# Substitutions in a minibinder against a lactoylglutathione lyase family enzyme

The target is a catechol 2,3-dioxygenase-like lactoylglutathione lyase family enzyme.

Target sequence: MSARFQLVIDCADPARQTAFWAAALGYVREPAPAGHATWKAYYRSLGVPEEELEEMADDDADSIVDPDGAGPRIWFQPVPETKAVKNRLHLDIKVADRTAALQTRREQVDTEVERLTALGATVVRVPEEPAIDHYAVTLHDPEGNEFCVG

Starting binder sequence: FDVEEALRKIREAVENDDPYGLAFYVLSQGDEVLDVLKLHAEEAANVGDPEMKRRYWKIFYQAVRIIQWFQ

Computed backbone of the complex, before any changes:
Amino acid sequence: MSARFQLVIDCADPARQTAFWAAALGYVREPAPAGHATWKAYYRSLGVPEEELEEMADDDADSIVDPDGAGPRIWFQPVPETKAVKNRLHLDIKVADRTAALQTRREQVDTEVERLTALGATVVRVPEEPAIDHYAVTLHDPEGNEFCVG
Amino acid sequence: FDVEEALRKIREAVENDDPYGLAFYVLSQGDEVLDVLKLHAEEAANVGDPEMKRRYWKIFYQAVRIIQWFQ
């Protein structure tokens, strides 16, 4: 029997991280709980005063979900600590068609890298070895968290 | 429901920046704990302590998200 889990990503700016990772993964913002059209309506039902709700963005979801239900929920938790060292965990995102030739796979990865950099990622490392049978690019998300596309 | 114990637990969670401790206390005791927290967030606002108000609301939102996962 396997365990269920969510992924929690500590961050400084949950709104920016939510937007980046939803677009990067093809995930959607987590809808408000059943019976509520928005997260504001949900928090209002919990008794949050209107003054606090006015400070909240309308689309203030800090979690994203796989619309296909296959991947884990991801929650972006605000923390005061800054990142000081490389991540001990990171995401490897599948992009390339593994049945395609290496040159086609490199093109598929490079196209995705262009999309991700337009969303706010930065390239950290591109493989330079012409003889390798694999192609994956290492990037940073907008807050400098390492991840790979391959 | 022990209001004084709830207040001690809430203050401890805020002091230690421990939304998980708060969330599991709510799961064990019930949503009335959140009512005590909301009252004290409003008291911080009433006495002109906006930093403390911000800390109470921050941990409230964090705890709600943790509760949603674990309940």
């Amino acid at each position: 029997m396997s365990a269920r889990f969510q992924l929690v990503i500590d961050c400084a700016d949950p709104a920016r991280q939510t937007a980046f990772w939803a677009a990067a993964l093809g995930y959607v913002r987590e809808p408000a709980p059943a019976g509520h059209a928005t997260w504001k309506a949900y928090y209002r039902s919990l008794g949050v005063p209107e003054e606090e709700l006015e400070e909240m963005a309308d689309d203030d979801a800090d979690s994203i979900v796989d619309p296909d239900g296959a991947g884990p929920r991801i929650w972006f938790q605000p923390v005061p600590e800054t990142k000081a060292v490389k991540n001990r965990l990171h995401l490897d995102i599948k992009v390339a068609d593994r049945t395609a030739a290496l040159q086609t796979r490199r093109e598929q990865v490079d196209t995705e890298v262009e999309r991700l950099t337009a969303l706010g990622a930065t390239v950290v490392r591109v493989p330079e070895e012409p003889a390798i049978d694999h192609y994956a690019v290492t990037l940073h998300d907008p807050e400098g968290n390492e991840f790979c596309v391959g | 429901f022990d209001v004084e114990e709830a207040l001690r637990k809430i203050r401890e969670a805020v002091e230690n920046d421990d939304p998980y401790g708060l969330a599991f206390y709510v799961l064990s005791q019930g949503d009335e704990v959140l009512d005590v927290l909301k009252l004290h967030a409003e008291e911080a606002a009433n006495v002109g302590d906006p930093e403390m108000k911000r800390r109470y609301w921050k941990i409230f939102y964090q705890a709600v998200r943790i509760i949603q996962w674990f309940q």

All structures and outcomes here are computed predictions, and none has been checked by experiment.

## Round 1: F60M/Y61R

F60M/Y61R comes out far behind the starting design in the prediction and is dropped. On binder helix 4, M60 keeps the phenylalanine's contacts with target L46 and V48. R61 still touches target Y43 and hydrogen-bonds to the E52 backbone, but loses the tyrosine's packing against V48 and M56. Losing that hydrophobic cover is a plausible cause, though either substitution could contribute.

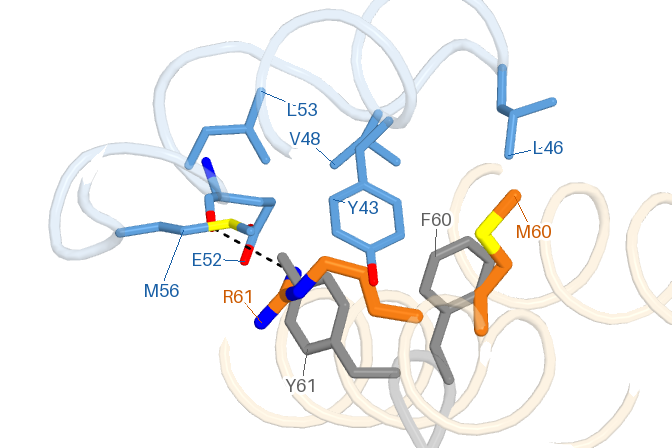
F60M/Y61R near target Y43, L46, V48, E52 and M56, with old side chains in gray, new ones in orange and target residues in blue. Dashes in these pictures mark polar contacts in a single prediction; only those that persist from model to model count as bonds in the text.

## Round 2: P19H/R65E

Predicted binding is much weaker with P19H/R65E, so the starting design stays. H19, on binder helix 2, reaches target P80. On helix 4, R65 forms salt bridges with target E30 and D62. Glutamate gives these up and, despite new hydrogen bonds, places a negative charge beside D62, which may be costly.

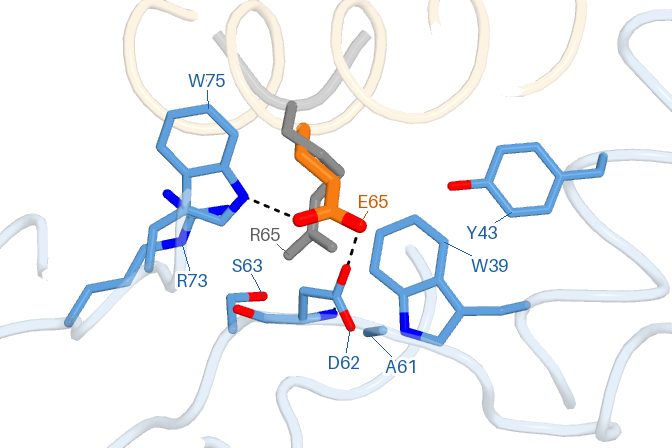
R65E among target W39, D62, S63, R73 and W75.

## Round 3: K58E/R65S

K58E/R65S performs about the same as the start in silico and is not kept. On helix 4, E58 loses the lysine's faint contact with target P78. S65 trades the arginine's salt bridges for hydrogen bonds to target R73 and W75, while binder Y20 gains contact with W75. The gains may offset the losses.

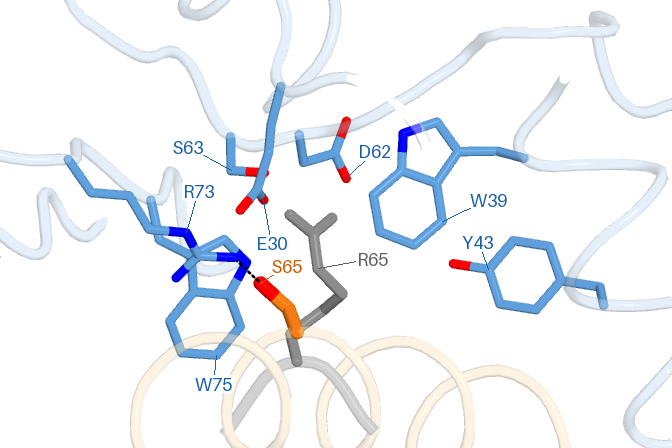
R65S with target E30, D62, R73 and W75.

## Round 4: D17G/I66M

D17G/I66M underperforms the start in silico and is discarded. The loop substitution D17G removes a marginal contact with target P80, while M66 on helix 4 lies against target W75 as isoleucine does. Neighboring binder R65 rearranges, gaining hydrogen bonds but losing its contacts with target E30 and W75. Both new residues are more flexible, which might make the bound shape less favorable.

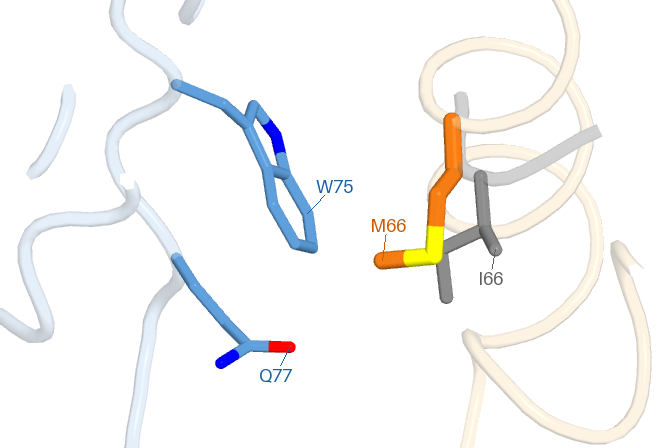
I66M beside target W75 and Q77.

## Round 5: P19N/Q68V

With P19N/Q68V, predicted binding is weaker, and the start remains the best design so far. N19 loses the proline's light touch on target Q77. V68, near the end of helix 4, keeps the glutamine's contact with target W39 and adds P33 and Y42. The interface mostly gains contacts, so they do not explain the decline.

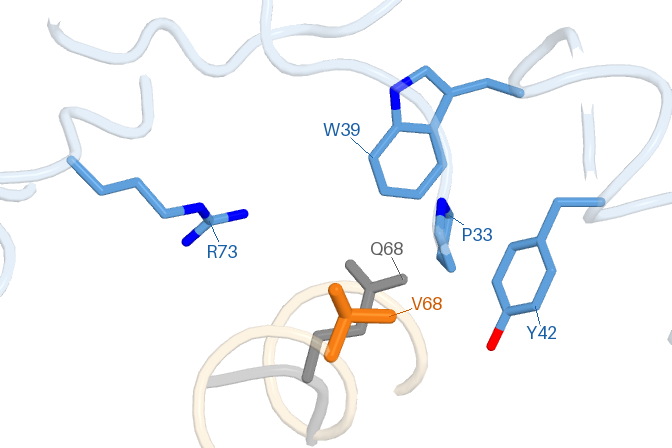
Q68V near target P33, W39 and Y42.

## Round 6: K58F/W69M

K58F/W69M falls behind the start in the prediction and is set aside. F58 rests more fully against target P78 than lysine does. At the end of helix 4, M69 retains target Q6 but loses the tryptophan's contact with F5. The broad indole ring may matter here, although its removal is not tested alone.

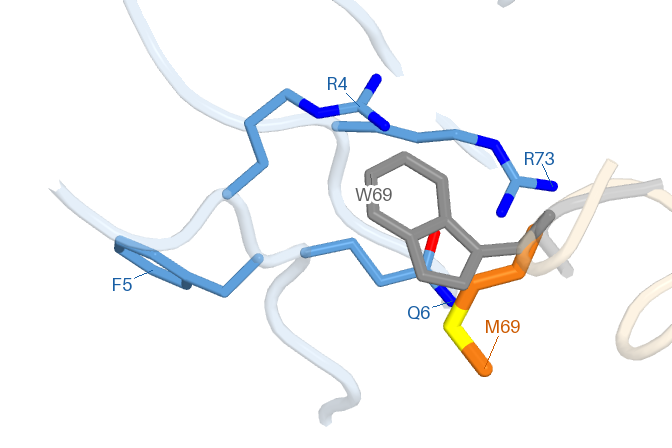
W69M facing target R4, F5, Q6 and R73.

## Round 7: E42A/R65K

E42A/R65K comes out ahead of the start in the prediction and becomes the best design so far. On helix 3, A42 gives up a glancing contact with target P49. K65 keeps the salt bridge to target D62, loses the one to E30, and hydrogen-bonds through its own backbone to R73. Binder L37 and K38 now lean on target L46, and binder A45 meets target P49. Helix 3 may be better seated, but neither substitution can take sole credit.

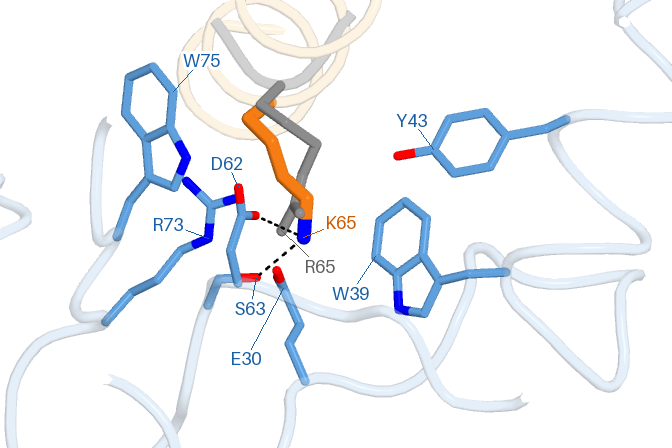
R65K among target E30, W39, D62, R73 and W75.

## Round 8: K65S

K65S alone underperforms the round 7 design in silico, so lysine stays. Serine hydrogen-bonds to target R73 and W75 but loses W39, D62 and S63. The new helix 3 contacts with target L46 and P49 also disappear, so part of the cost may arise away from the substituted residue.

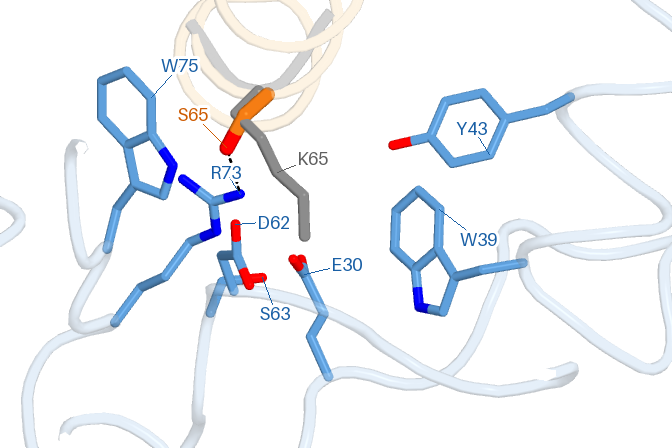
K65S with target W39, D62, S63, R73 and W75.

## Round 9: L34E/K58S

Predicted binding is stronger with L34E/K58S than for the round 7 design, and both substitutions are carried forward. On helix 3, L34 only grazes target Y42 and L46, whereas E34 settles against L46, presumably through its methylene groups. S58 loses the lysine's slight contacts with target P78 and P80. These modest changes do not clearly account for the gain.

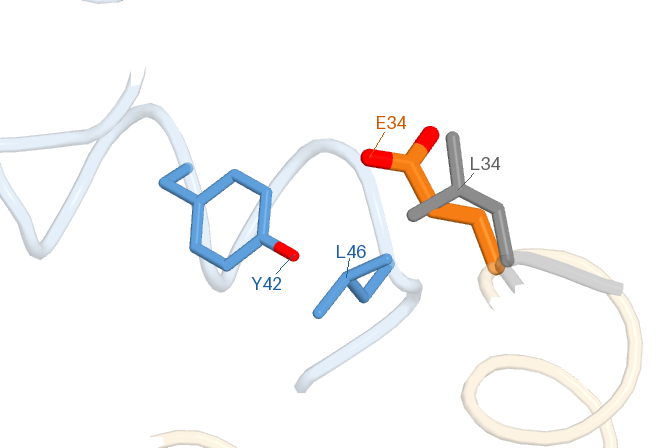
L34E next to target Y42 and L46.

## Round 10: W57Y/Q62E

W57Y/Q62E is about level with the round 9 design in the prediction and is not adopted. On helix 4, Y57 still meets target P49 and E52 but lacks the tryptophan's V48 contact and hydrogen bond to E52. E62, like glutamine, touches target W75 and P78 and hydrogen-bonds to Q77. Related side chains apparently preserve enough of the fit.

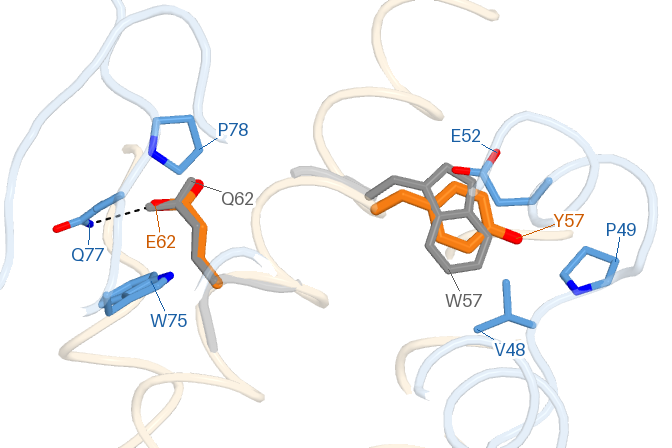
W57Y/Q62E with target V48, P49, E52, W75, Q77 and P78.

## Round 11: K65S

K65S, now made on the round 9 design, outperforms it in silico and is kept. As in round 8, serine exchanges contacts with target W39, D62 and S63 for hydrogen bonds to R73 and W75. This time the helix 3 contacts survive, which may let the exchange pay off. The two backgrounds differ only by L34E/K58S, so a substitution's effect can reverse with changes elsewhere in the binder.

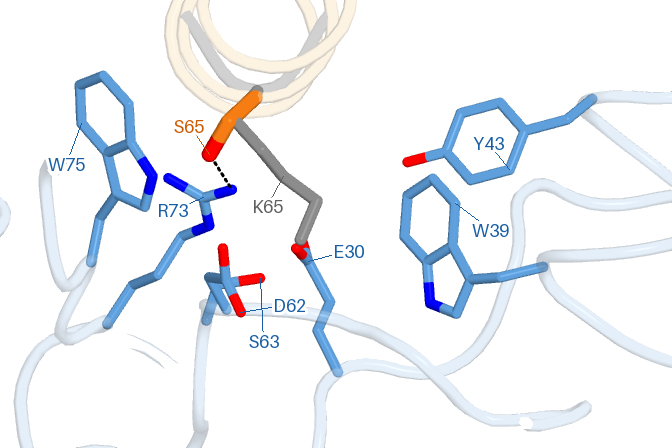
K65S amid target W39, D62, S63, R73 and W75.

## Round 12: K38Q/A45V

K38Q/A45V leaves predicted binding essentially unchanged, and the round 11 design stays. On helix 3, Q38 keeps contact with target L46 and adds a hydrogen bond to the S45 backbone. V45 touches target P49, as alanine does. The added bond may simply replace one to water.

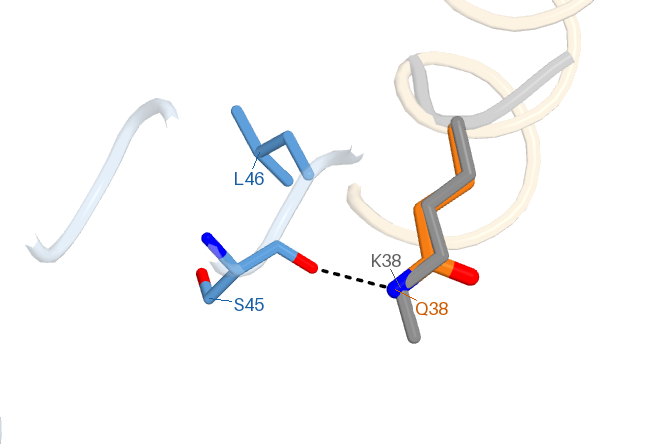
K38Q beside target S45 and L46.

## Round 13: L37A/Y61R

L37A/Y61R comes out behind the best design so far in the prediction and is dropped. A37 on helix 3 still reaches target L46. R61 keeps target Y43 and forms salt bridges with D60 and D62, but loses the M56 contact and the hydrogen bond to E52. Together with round 1, this suggests that polar gains do not replace the tyrosine's packing, though neither round isolates Y61R.

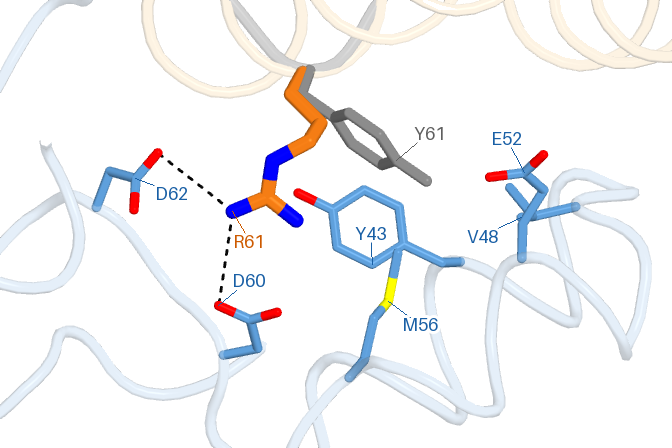
Y61R among target Y43, E52, M56, D60 and D62.

## Round 14: K38V/F60I

Predicted binding weakens with K38V/F60I, so the round 11 design stands. V38 maintains contact with target L46. Binder F60 spans target Y43, L46 and V48, whereas I60 makes no lasting contact. The shorter, branched side chain probably cannot reach this hydrophobic patch. Binder A45 also loses target P49.

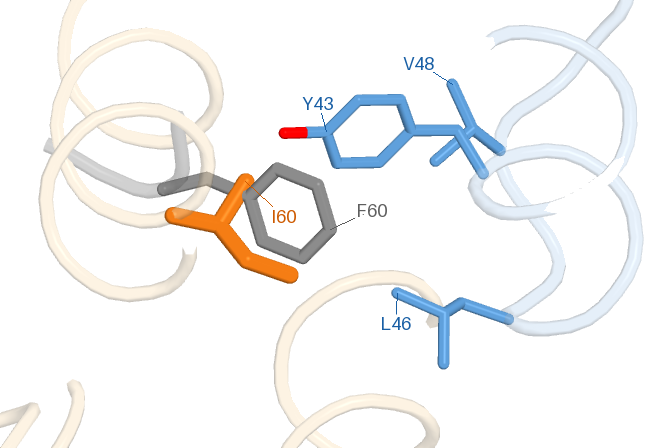
F60I facing target Y43, L46 and V48.

## Round 15: S65L/I66T

S65L/I66T roughly ties the best design so far in silico and is not retained. L65 keeps its backbone hydrogen bond to target R73 and its contact with W75, and replaces the serine's side-chain hydrogen bonds with packing against W39 and A61. T66 largely withdraws from target W75. Nonpolar gains at one position may balance losses nearby.

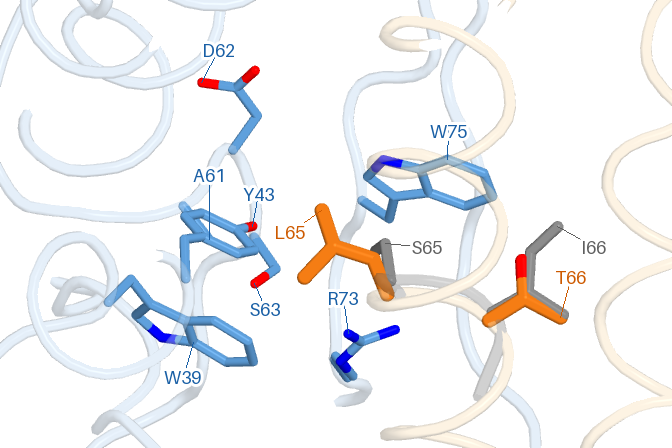
S65L/I66T near target W39, A61, R73 and W75.

## Round 16: A41V

A41V makes little difference to predicted binding, and the round 11 design stays. On helix 3, valine fits against target L46, G47 and V48, which alanine only skims, but binder A45 loses target P49. The extra bulk seems to redistribute packing without improving it.

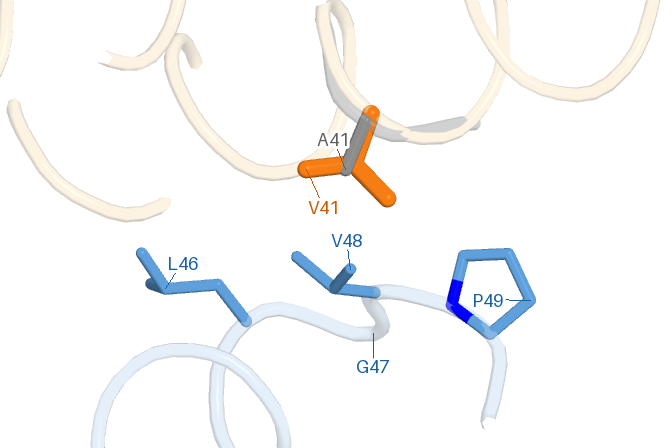
A41V alongside target L46, G47, V48 and P49.

## Round 17: F60Y/V64L

F60Y/V64L underperforms the best design so far in silico and is discarded. Y60 keeps target V48 and hydrogen-bonds to the L46 backbone, but no longer lies against Y43 or L46. One helical turn away, L64 adds target Y42 and L46 to the valine's Y43 contact. Either the new hydroxyl or the larger neighbor could be displacing the ring.

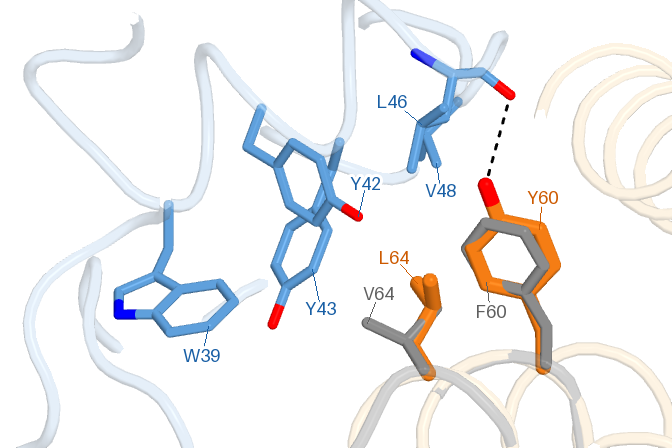
F60Y/V64L with target Y42, Y43, L46 and V48.

## The final design

The overall best is the round 11 design, which carries L34E/E42A/K58S/R65S. It comes out far ahead of the start in the prediction, and its interface is modelled with confidence.

Final binder sequence: FDVEEALRKIREAVENDDPYGLAFYVLSQGDEVEDVLKLHAAEAANVGDPEMKRRYWSIFYQAVSIIQWFQ

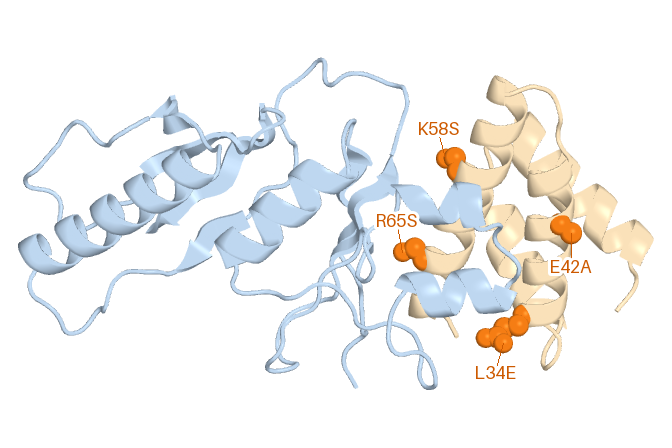
The final complex, with the target in pale blue, the binder in pale orange and side chains that differ from the start as orange spheres.

## What this target wants from a binder

The predictions favor an aromatic face on binder helix 4. W57, F60 and Y61, supported by V64, cover target Y43, L46, V48, P49 and M56, while binder W69 lies against target R4, F5 and Q6. Tyrosine appears acceptable at position 57. From helix 3, E34, L37 and K38 surround target L46, and alanine suffices at binder positions 41 and 45.

Binder Y20, Q62, S65 and I66 gather around target W75, with binder Q68 nearby on target W39. Position 62 suits glutamine or glutamate, either of which hydrogen-bonds to target Q77. Position 65 accommodates several side chains, and the small hydrogen-bonding serine is favored over lysine only with L34E/K58S present.

The predictions argue against replacing binder F60, putting arginine at 61, shrinking W69, or placing glutamate at 65 beside target D62. Each of these cautions rests on paired substitutions and is therefore an inference. Added hydrogen bonds and salt bridges bring no predicted gain in the designs that give up the ring packing of F60 or Y61.